# Editing a nanobody against an Anaerolineae anti-sigma factor antagonist

The target was an anti-sigma factor antagonist from Anaerolineae, possibly a single domain of the protein. Its site combined a largely hydrophobic face of strands, the adjoining loops and a stretch near the C-terminus. The binder was a 126-residue nanobody, numbered here sequentially rather than by an antibody scheme.

Target sequence: MTANKLEVTVHYQPNAAVFDLSGELTALAGEALQAAYGAAENQNPEVIFLNFASVDYINSTGIAAIISLLARARQANRSLMAYGLRPFYAELFEVAGLANYMPILSAEADLLEPA

Starting nanobody: QVQLVESGGGLVQAGDSLRLSCAASGRTPYRFAMAWFRQAPGKEREFVAAIFTIFDSTYYADSVRGRFTISKDNAKNTVNLRMNSLKSEDTAIYYCAASLPRSRIDVGNEEEYDYWGQGTQVTVSS

Computed backbone of the complex, before any changes:
């Protein structure tokens, strides 16, 4: 499914909320993200994960919407973390310094050979 | 206060199967990576298996690959280790461990884990 605005599906794990993002992260994303946050905060999650696996496009106003969400989470002493970002966007978040405040998680793990 | 509790250990014969379970006692922070380590008498603790809870990706030591399966159960908030085709060299105390969320983790390095259980004994006789 393709849409020009972001849709957010919220689901939960113990002490965590997961926002499955679908569509485009642009100026139109702010309302959806803030609504999802309002719903999730009732469960008082320690961490909110943003799943970018179905996000095909991110622009500067979309990044601003993420920064606004991050600021809200930090004010409430909640962590915000990202996964599923395409490599180009993951690098963009790293270069922009956003990853210092919102860690980008990877399924890849360093497994050193057992001694 | 975080407490991990292992269960399911016991005495079995070579070739048997066992299922270990790891549960949190009391309120716990989100556990990003969960792992099993084991320590045989006179040996150093070694990595067995790990799972990333958000990704469901799994990792195994070479010595157990194909015989052991790590999985999670979100409804019970547990992590399990199914151990098939047990050998005498699998005899050890098995420890459950958990890591808080972070960008990158070396799943085989015990220093990466923030919480540990007390262990459960598995003894495999021939």
């Amino acid at each position: 499914m393709t849409a020009n605005k972001l849709e957010v599906t919220v689901h939960y794990q113990p002490n965590a909320a997961v926002f499955d993002l679908s569509g485009e992260l642009t100026a139109l994303a702010g309302e959806a993200l803030q609504a999802a946050y309002g719903a999730a905060e009732n469960q008082n999650p320690e961490v909110i994960f943003l799943n970018f696996a179905s996000v095909d496009y991110i622009n500067s106003t979309g990044i601003a919407a993420i920064i606004s969400l991050l600021a809200r989470a930090r004010q409430a002493n909640r962590s915000l973390m990202a996964y599923g970002l395409r490599p180009f966007y993951a690098e963009l978040f790293e270069v922009a310094g956003l990853a210092n405040y919102m860690p980008i998680l990877s399924a890849e793990a360093d497994l050193l050979e057992p001694a | 206060q975080v407490q991990l509790v292992e269960s399911g250990g016991g005495l079995v014969q070579a070739g048997d199967s066992l299922r270990l379970s790891c549960a949190a006692s009391g309120r716990t922070p989100y556990r990003f990576a969960m792992a099993w380590f084991r320590q045989a008498p006179g040996k150093e603790r070694e990595f067995v298996a790990a799972i990333f809870t958000i990704f469901d990706s799994t990792y195994y030591a070479d010595s157990v690959r194909g015989r052991f399966t790590i999985s999670k159960d979100n409804a019970k908030n547990t992590v399990n280790l199914r151990m098939n085709s047990l050998k005498s060299e699998d005899t050890a105390i098995y420890y459950c461990a958990a890591s808080l969320p972070r960008s990158r983790i070396d799943v085989g390095n015990e220093e990466e884990y923030d919480y540990w259980g007390q262990g459960t004994q598995v003894t495999v006789s021939s």

At the start, CDR1 lay by target Q13 and N15, CDR2 covered target F49 and Y83, and CDR3 ran beside target A109 to L111. Each step was made on the reference, the best design up to that point. All structures and effects came from comparing computed models, and nothing was measured.

## CDR2, CDR3 and the target's C-terminal stretch

The first step, S57L in CDR2, was classed as neutral for predicted affinity. Serine had only grazed target A107, and leucine did no more. Elsewhere, binder F47 lost target L111, while binder V107 lost its contact with target A109 and its backbone hydrogen bond to target D110, all without evident cost. The reference kept its serine.

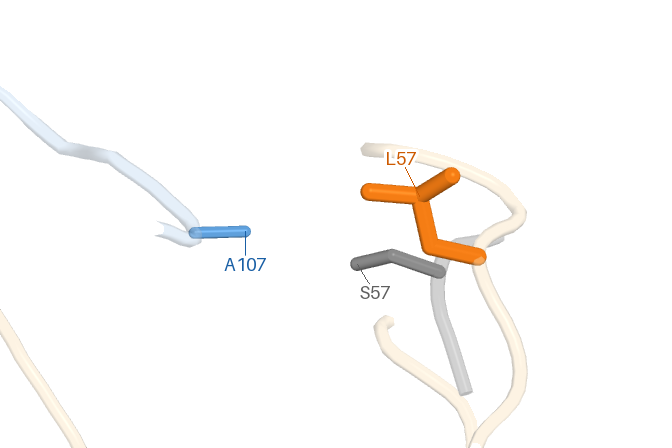
S57L beside target A107, with the old side chain in gray, the new one in orange and target residues in blue. Each close-up shows one of several predicted models, with close polar atoms joined by dashes; some don't hold up in repeat predictions, and the text doesn't count them.

Carrying F52N, S103G and R104K, the binder was predicted to bind less well than the reference. F52 had rested against target A109, S103 had brushed target P103 to S106, and R104 had formed a salt bridge with target D110. The variant could not be placed reliably, so its contacts were unknown. Lost hydrophobic cover, a looser CDR3 or lysine's shorter reach could each have contributed.

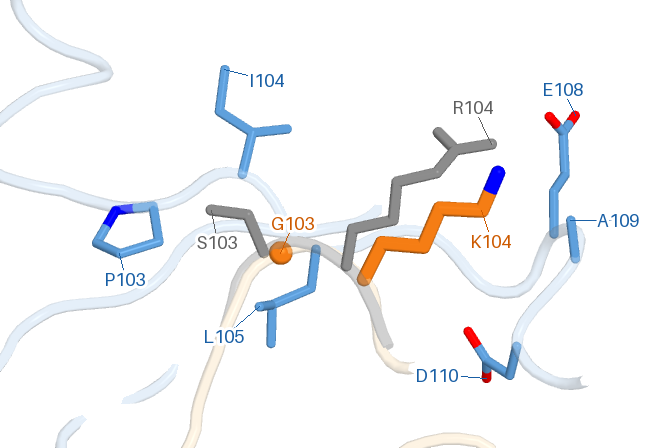
S103G and R104K near target P103, I104, L105 and D110.

Adding R27L, Y59M and P101V was expected to weaken binding. R27 had hydrogen-bonded to target N15, Y59 had bonded to the backbone of target A107 while covering A109 and L111, and P101 had sat against target M81. No dependable pose emerged. Leucine and methionine could not supply the same hydrogen bonds, but with edits in every CDR the cause stayed open.

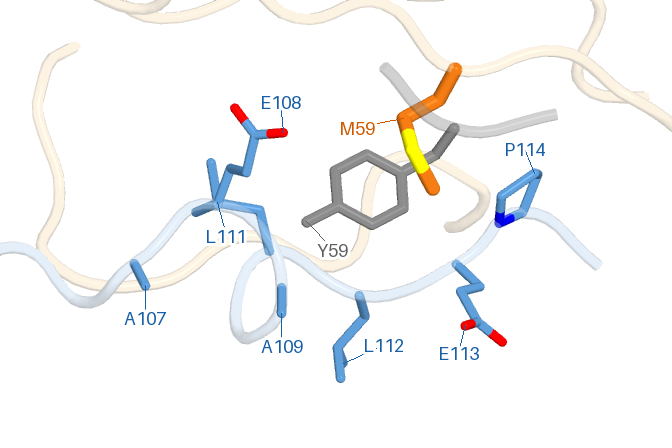
Y59M near target A107, A109 and L111.

With I105L and V107R in CDR3, predicted binding went down. Binder I105 had only skimmed target A109 and D110, whereas V107 had nestled against target A109 and L111 and paired its backbone with D110. The variant's position was uncertain. A long, charged arginine plausibly suited that nonpolar spot poorly, though it was never tested alone.

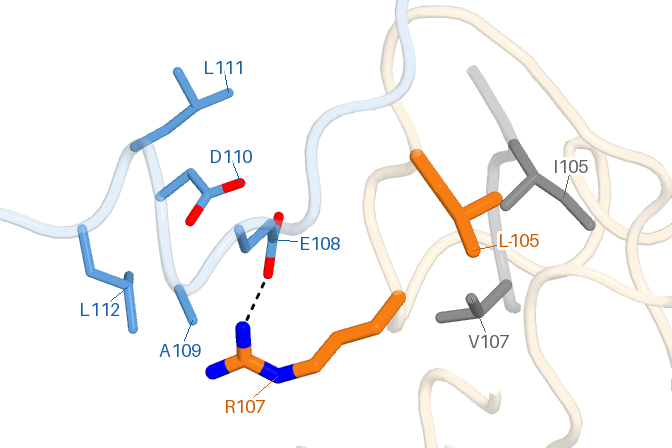
V107R and I105L beside target A109, D110 and L111.

## The strand face and its flanking contacts

I54T in CDR2 was likely to be strongly detrimental to binding. Isoleucine had lain against the rings of target F49 and Y83, and with threonine the model no longer settled on a trustworthy complex. Threonine keeps the branched shape but is smaller and carries a hydroxyl, so this lone edit suggested that the aromatic patch needed hydrocarbon bulk.

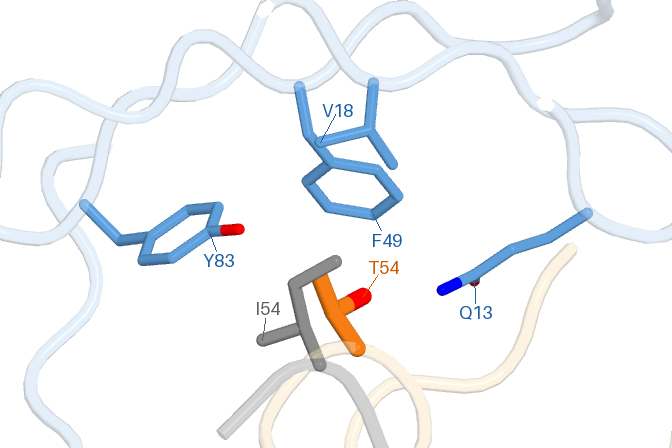
I54T facing target V18, F49 and Y83.

The combination of T53N, S103V and D106N was classed as enhancing predicted affinity. Binder N53 made a backbone hydrogen bond to target Q13, which threonine had only grazed, and V103 paired its backbone with target S106. Where D106 had leaned on target D110, N106 contacted target L112 and hydrogen-bonded to its backbone. Binder I54 also gained target V18, while V107 lost target A109.

Valine's preference for an extended backbone may have helped, as may removing a negative charge beside target D110, but no edit could be credited individually. All three entered the reference.

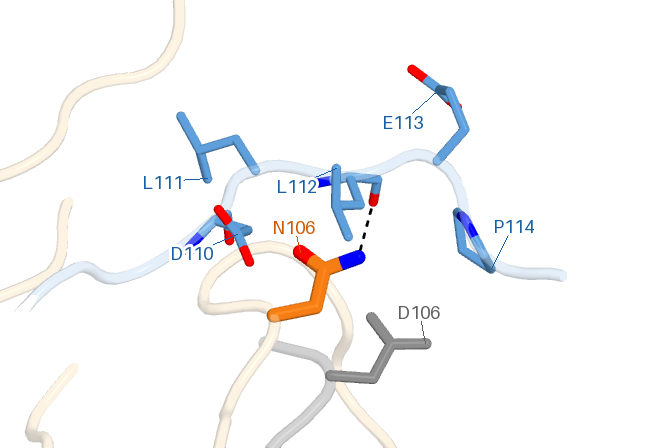
D106N beside target D110, L111 and L112.

Carrying N53K and N109Y, the binder was impaired in modelled binding. Lysine gave up the backbone hydrogen bond to target Q13, and framework N74 lost its contact with target P14. Binder N109 had made no steady contact, and tyrosine merely brushed target E113, apparently too little to offset those losses.

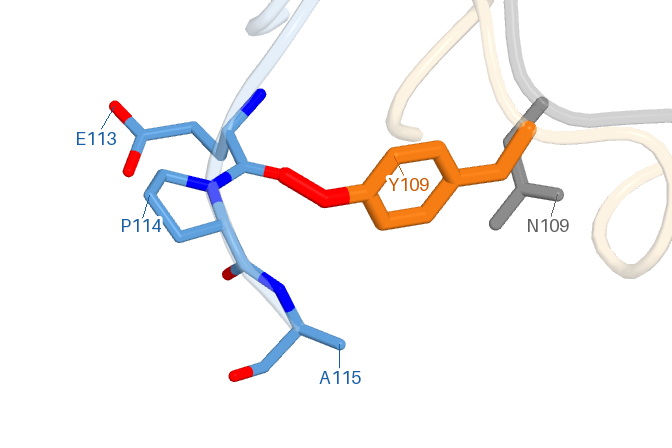
N109Y near target E113, P114 and A115.

Adding T28P, Y30D and I105Y was expected to make binding much weaker. T28 had hydrogen-bonded to target N15, and I105 had by now paired its backbone with target D110. Y30 had lain across target Q13, A16, V47 and F49, with a hydrogen bond to Q13 and a backbone one to E46. The variant had no reliable placement. Aspartate seemed a poor match for a hydrophobic patch next to a glutamate, and proline lacks a backbone NH, but their shares could not be separated.

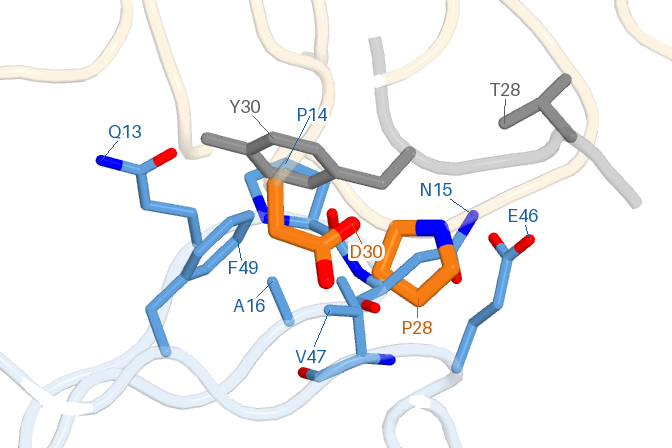
Y30D and T28P near target Q13, N15, E46, V47 and F49, with the variant laid onto the reference pose.

## Around target A109 and N15

With F52I alone, predicted binding went up. Isoleucine rested against target A109 just as phenylalanine had, and the only other change was that binder F32 lost target L105. The contacts did not explain the gain, although a compact hydrophobic side chain may simply have fitted better. I52 joined the reference.

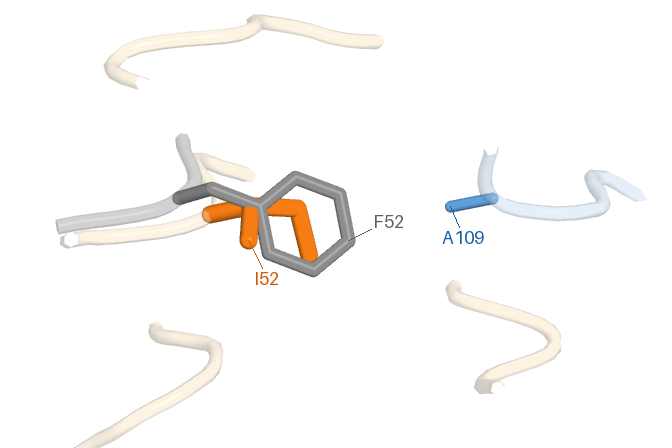
F52I against target A109.

R27M, T28V and R104S together were likely detrimental to binding. Neither arginine nor methionine at binder position 27 held a steady contact here, and V28 kept the backbone hydrogen bond to target N15. The visible change was at binder position 104, where serine made no lasting contact and the salt bridge to target D110 disappeared. That loss was the most plausible cause.

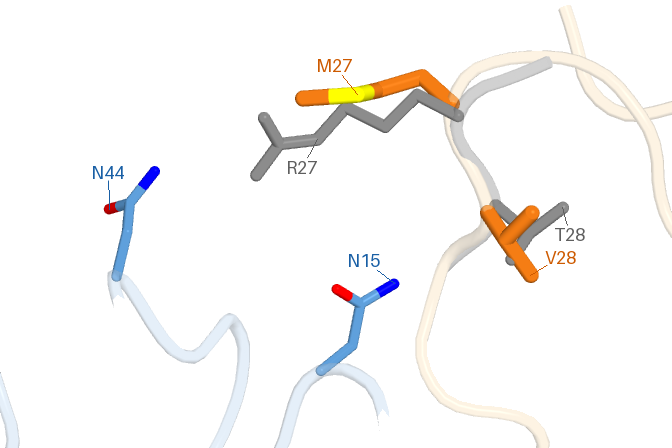
T28V and R27M near target N15 and N44.

I52Y with G108Y was classed as reducing predicted affinity. Y52 kept target A109 and added a hydrogen bond to the backbone of target S106. Y108 covered target L111, L112 and P114, where glycine had made only glancing contact. Binder Y30 also settled against target Q13, and F32 regained target L105. However, binder V103 lost its backbone pairing with target S106, so the added bulk may have disturbed how CDR3 lay along the target. The reference stayed as it was.

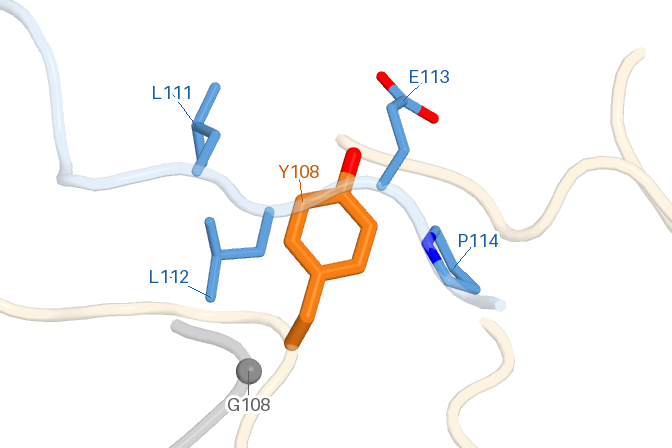
G108Y beside target L111, L112 and P114.

## The hydrophobic face and the CDR3 backbone

Carrying I54S, P101V and I105F, the binder was severely impaired in predicted binding. The original residues had supplied, respectively, cover for target F49 and Y83, contact with target M81 and backbone pairing with target D110. No credible pose was obtained. A small polar residue at position 54 echoed I54T and might have been enough to explain this, though P101V had also appeared in an earlier weaker variant.

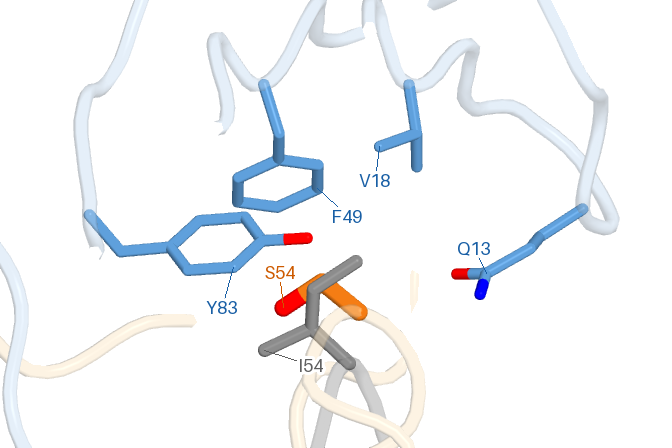
I54S facing target V18, F49 and Y83.

Adding Y30S, F55W and S57F was expected to weaken binding greatly. Serine retained only target V47 from tyrosine's broad footprint. W55 kept target Y83 but exchanged target S106 and A107 for L105, and F57 found no steady partner. Binder F32 gained target L105 and I52 gained target A107, but the salt bridge between R104 and target D110 broke. Larger rings in CDR2 apparently could not make up for these losses.

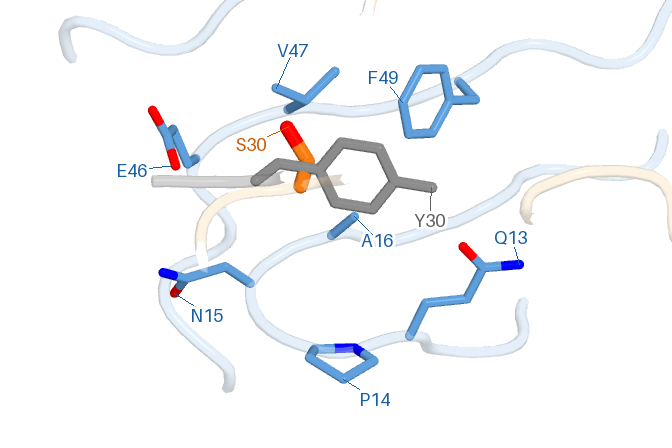
Y30S near target Q13, A16, E46, V47 and F49.

With I54L and N106S, predicted binding rose. Leucine lay against target F49 and Y83 as isoleucine had, preserving the hydrocarbon bulk that threonine and serine lacked. Binder S106 only skimmed target D110 to E113, giving up asparagine's closer contacts and its hydrogen bond to target L112, while Y30 gained packing against target Q13. These contacts did not clearly account for the improvement, but they suggested that the bond to L112 was dispensable. Both edits entered the reference.

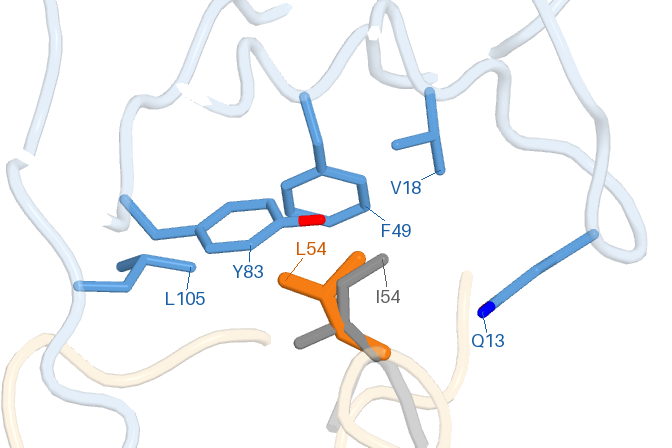
I54L against target F49 and Y83.

P101K, R102K and V103I were likely to be highly detrimental to binding. K101 left target M81, and K102 took up that contact, whereas R102 had only brushed target L105. I103 grazed target L105 and lacked valine's backbone pairing with target S106, and the salt bridge from R104 to target D110 was lost. The pattern suggested a shifted CDR3, perhaps because proline no longer restrained it.

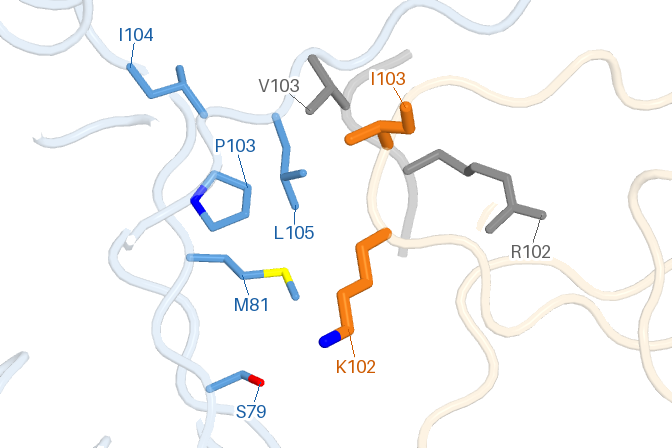
V103I and R102K near target M81, P103, I104 and L105.

Y30S with S106F was classed as sharply reducing predicted affinity. Serine lost tyrosine's hydrogen bonds to target Q13 and E46 and only skirted the hydrophobic patch, while F106 reached target E108. Binder N53 lost its bond to target Q13, and framework N74 and N77 both left target P14. New contacts from binder T28 to target P14, F32 to target S106 and L54 to the target's Y83 by a backbone hydrogen bond did not compensate. The shared Y30S edit made tyrosine's loss the leading suspect, though it was never isolated.

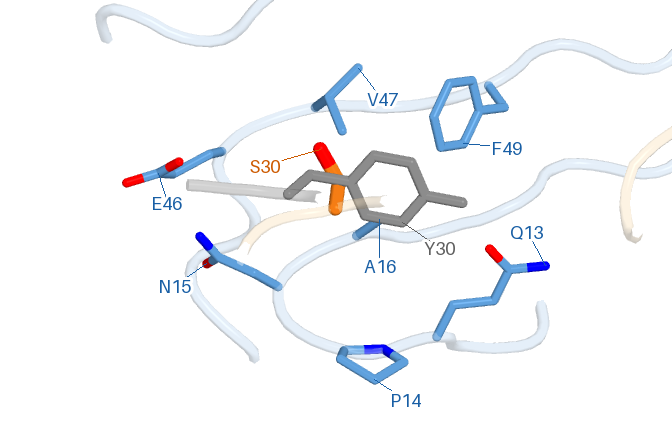
Y30S beside target P14, N15, A16, V47 and F49.

## What the target wanted from a binder

The best design was the reference reached with I54L and N106S. It differed from the start by F52I, T53N, I54L, S103V and D106S, had a confidently modelled interface and was predicted to bind far better.

Final nanobody: QVQLVESGGGLVQAGDSLRLSCAASGRTPYRFAMAWFRQAPGKEREFVAAIINLFDSTYYADSVRGRFTISKDNAKNTVNLRMNSLKSEDTAIYYCAASLPRVRISVGNEEEYDYWGQGTQVTVSS

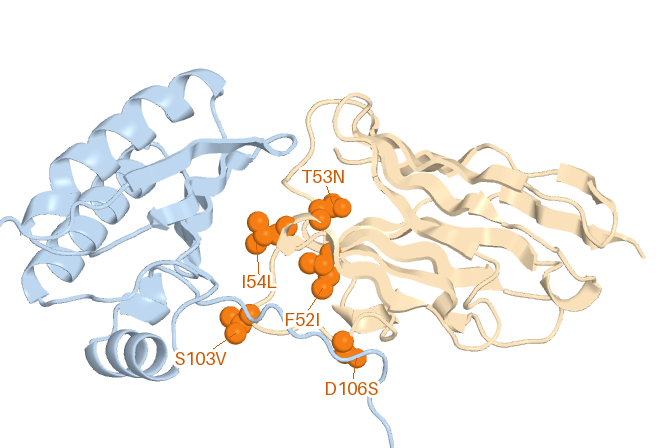
The whole final complex, with the target in pale blue, the binder in pale orange and side chains that differ from the start as orange spheres.

The predictions favored hydrophobic cover on the strand face. The clearest requirement was a sizeable aliphatic side chain at binder position 54, leucine or isoleucine, against target F49 and Y83. Tyrosine at position 30 combined a ring for target A16, V47 and F49 with hydrogen bonding to Q13, and every variant lacking it fared much worse, though always with other edits present. Isoleucine was preferred to phenylalanine at position 52, while F55 and P101 remained against target Y83 and M81.

Along the C-terminal stretch, the models favored an intact CDR3 backbone pairing: binder V103 with target S106, I105 and V107 with target D110, and G108 with target L111. Arginine at binder position 104 supplied the salt bridge to D110, and the improved designs had a small, neutral polar residue at position 106. At the other end, binder R27 and T28 bonded to target N15, and N53 to target Q13.

The predictions argued against small or polar replacements at positions 30 and 54, losing the salt bridge, and adding bulk that gained peripheral contacts at the expense of backbone pairing.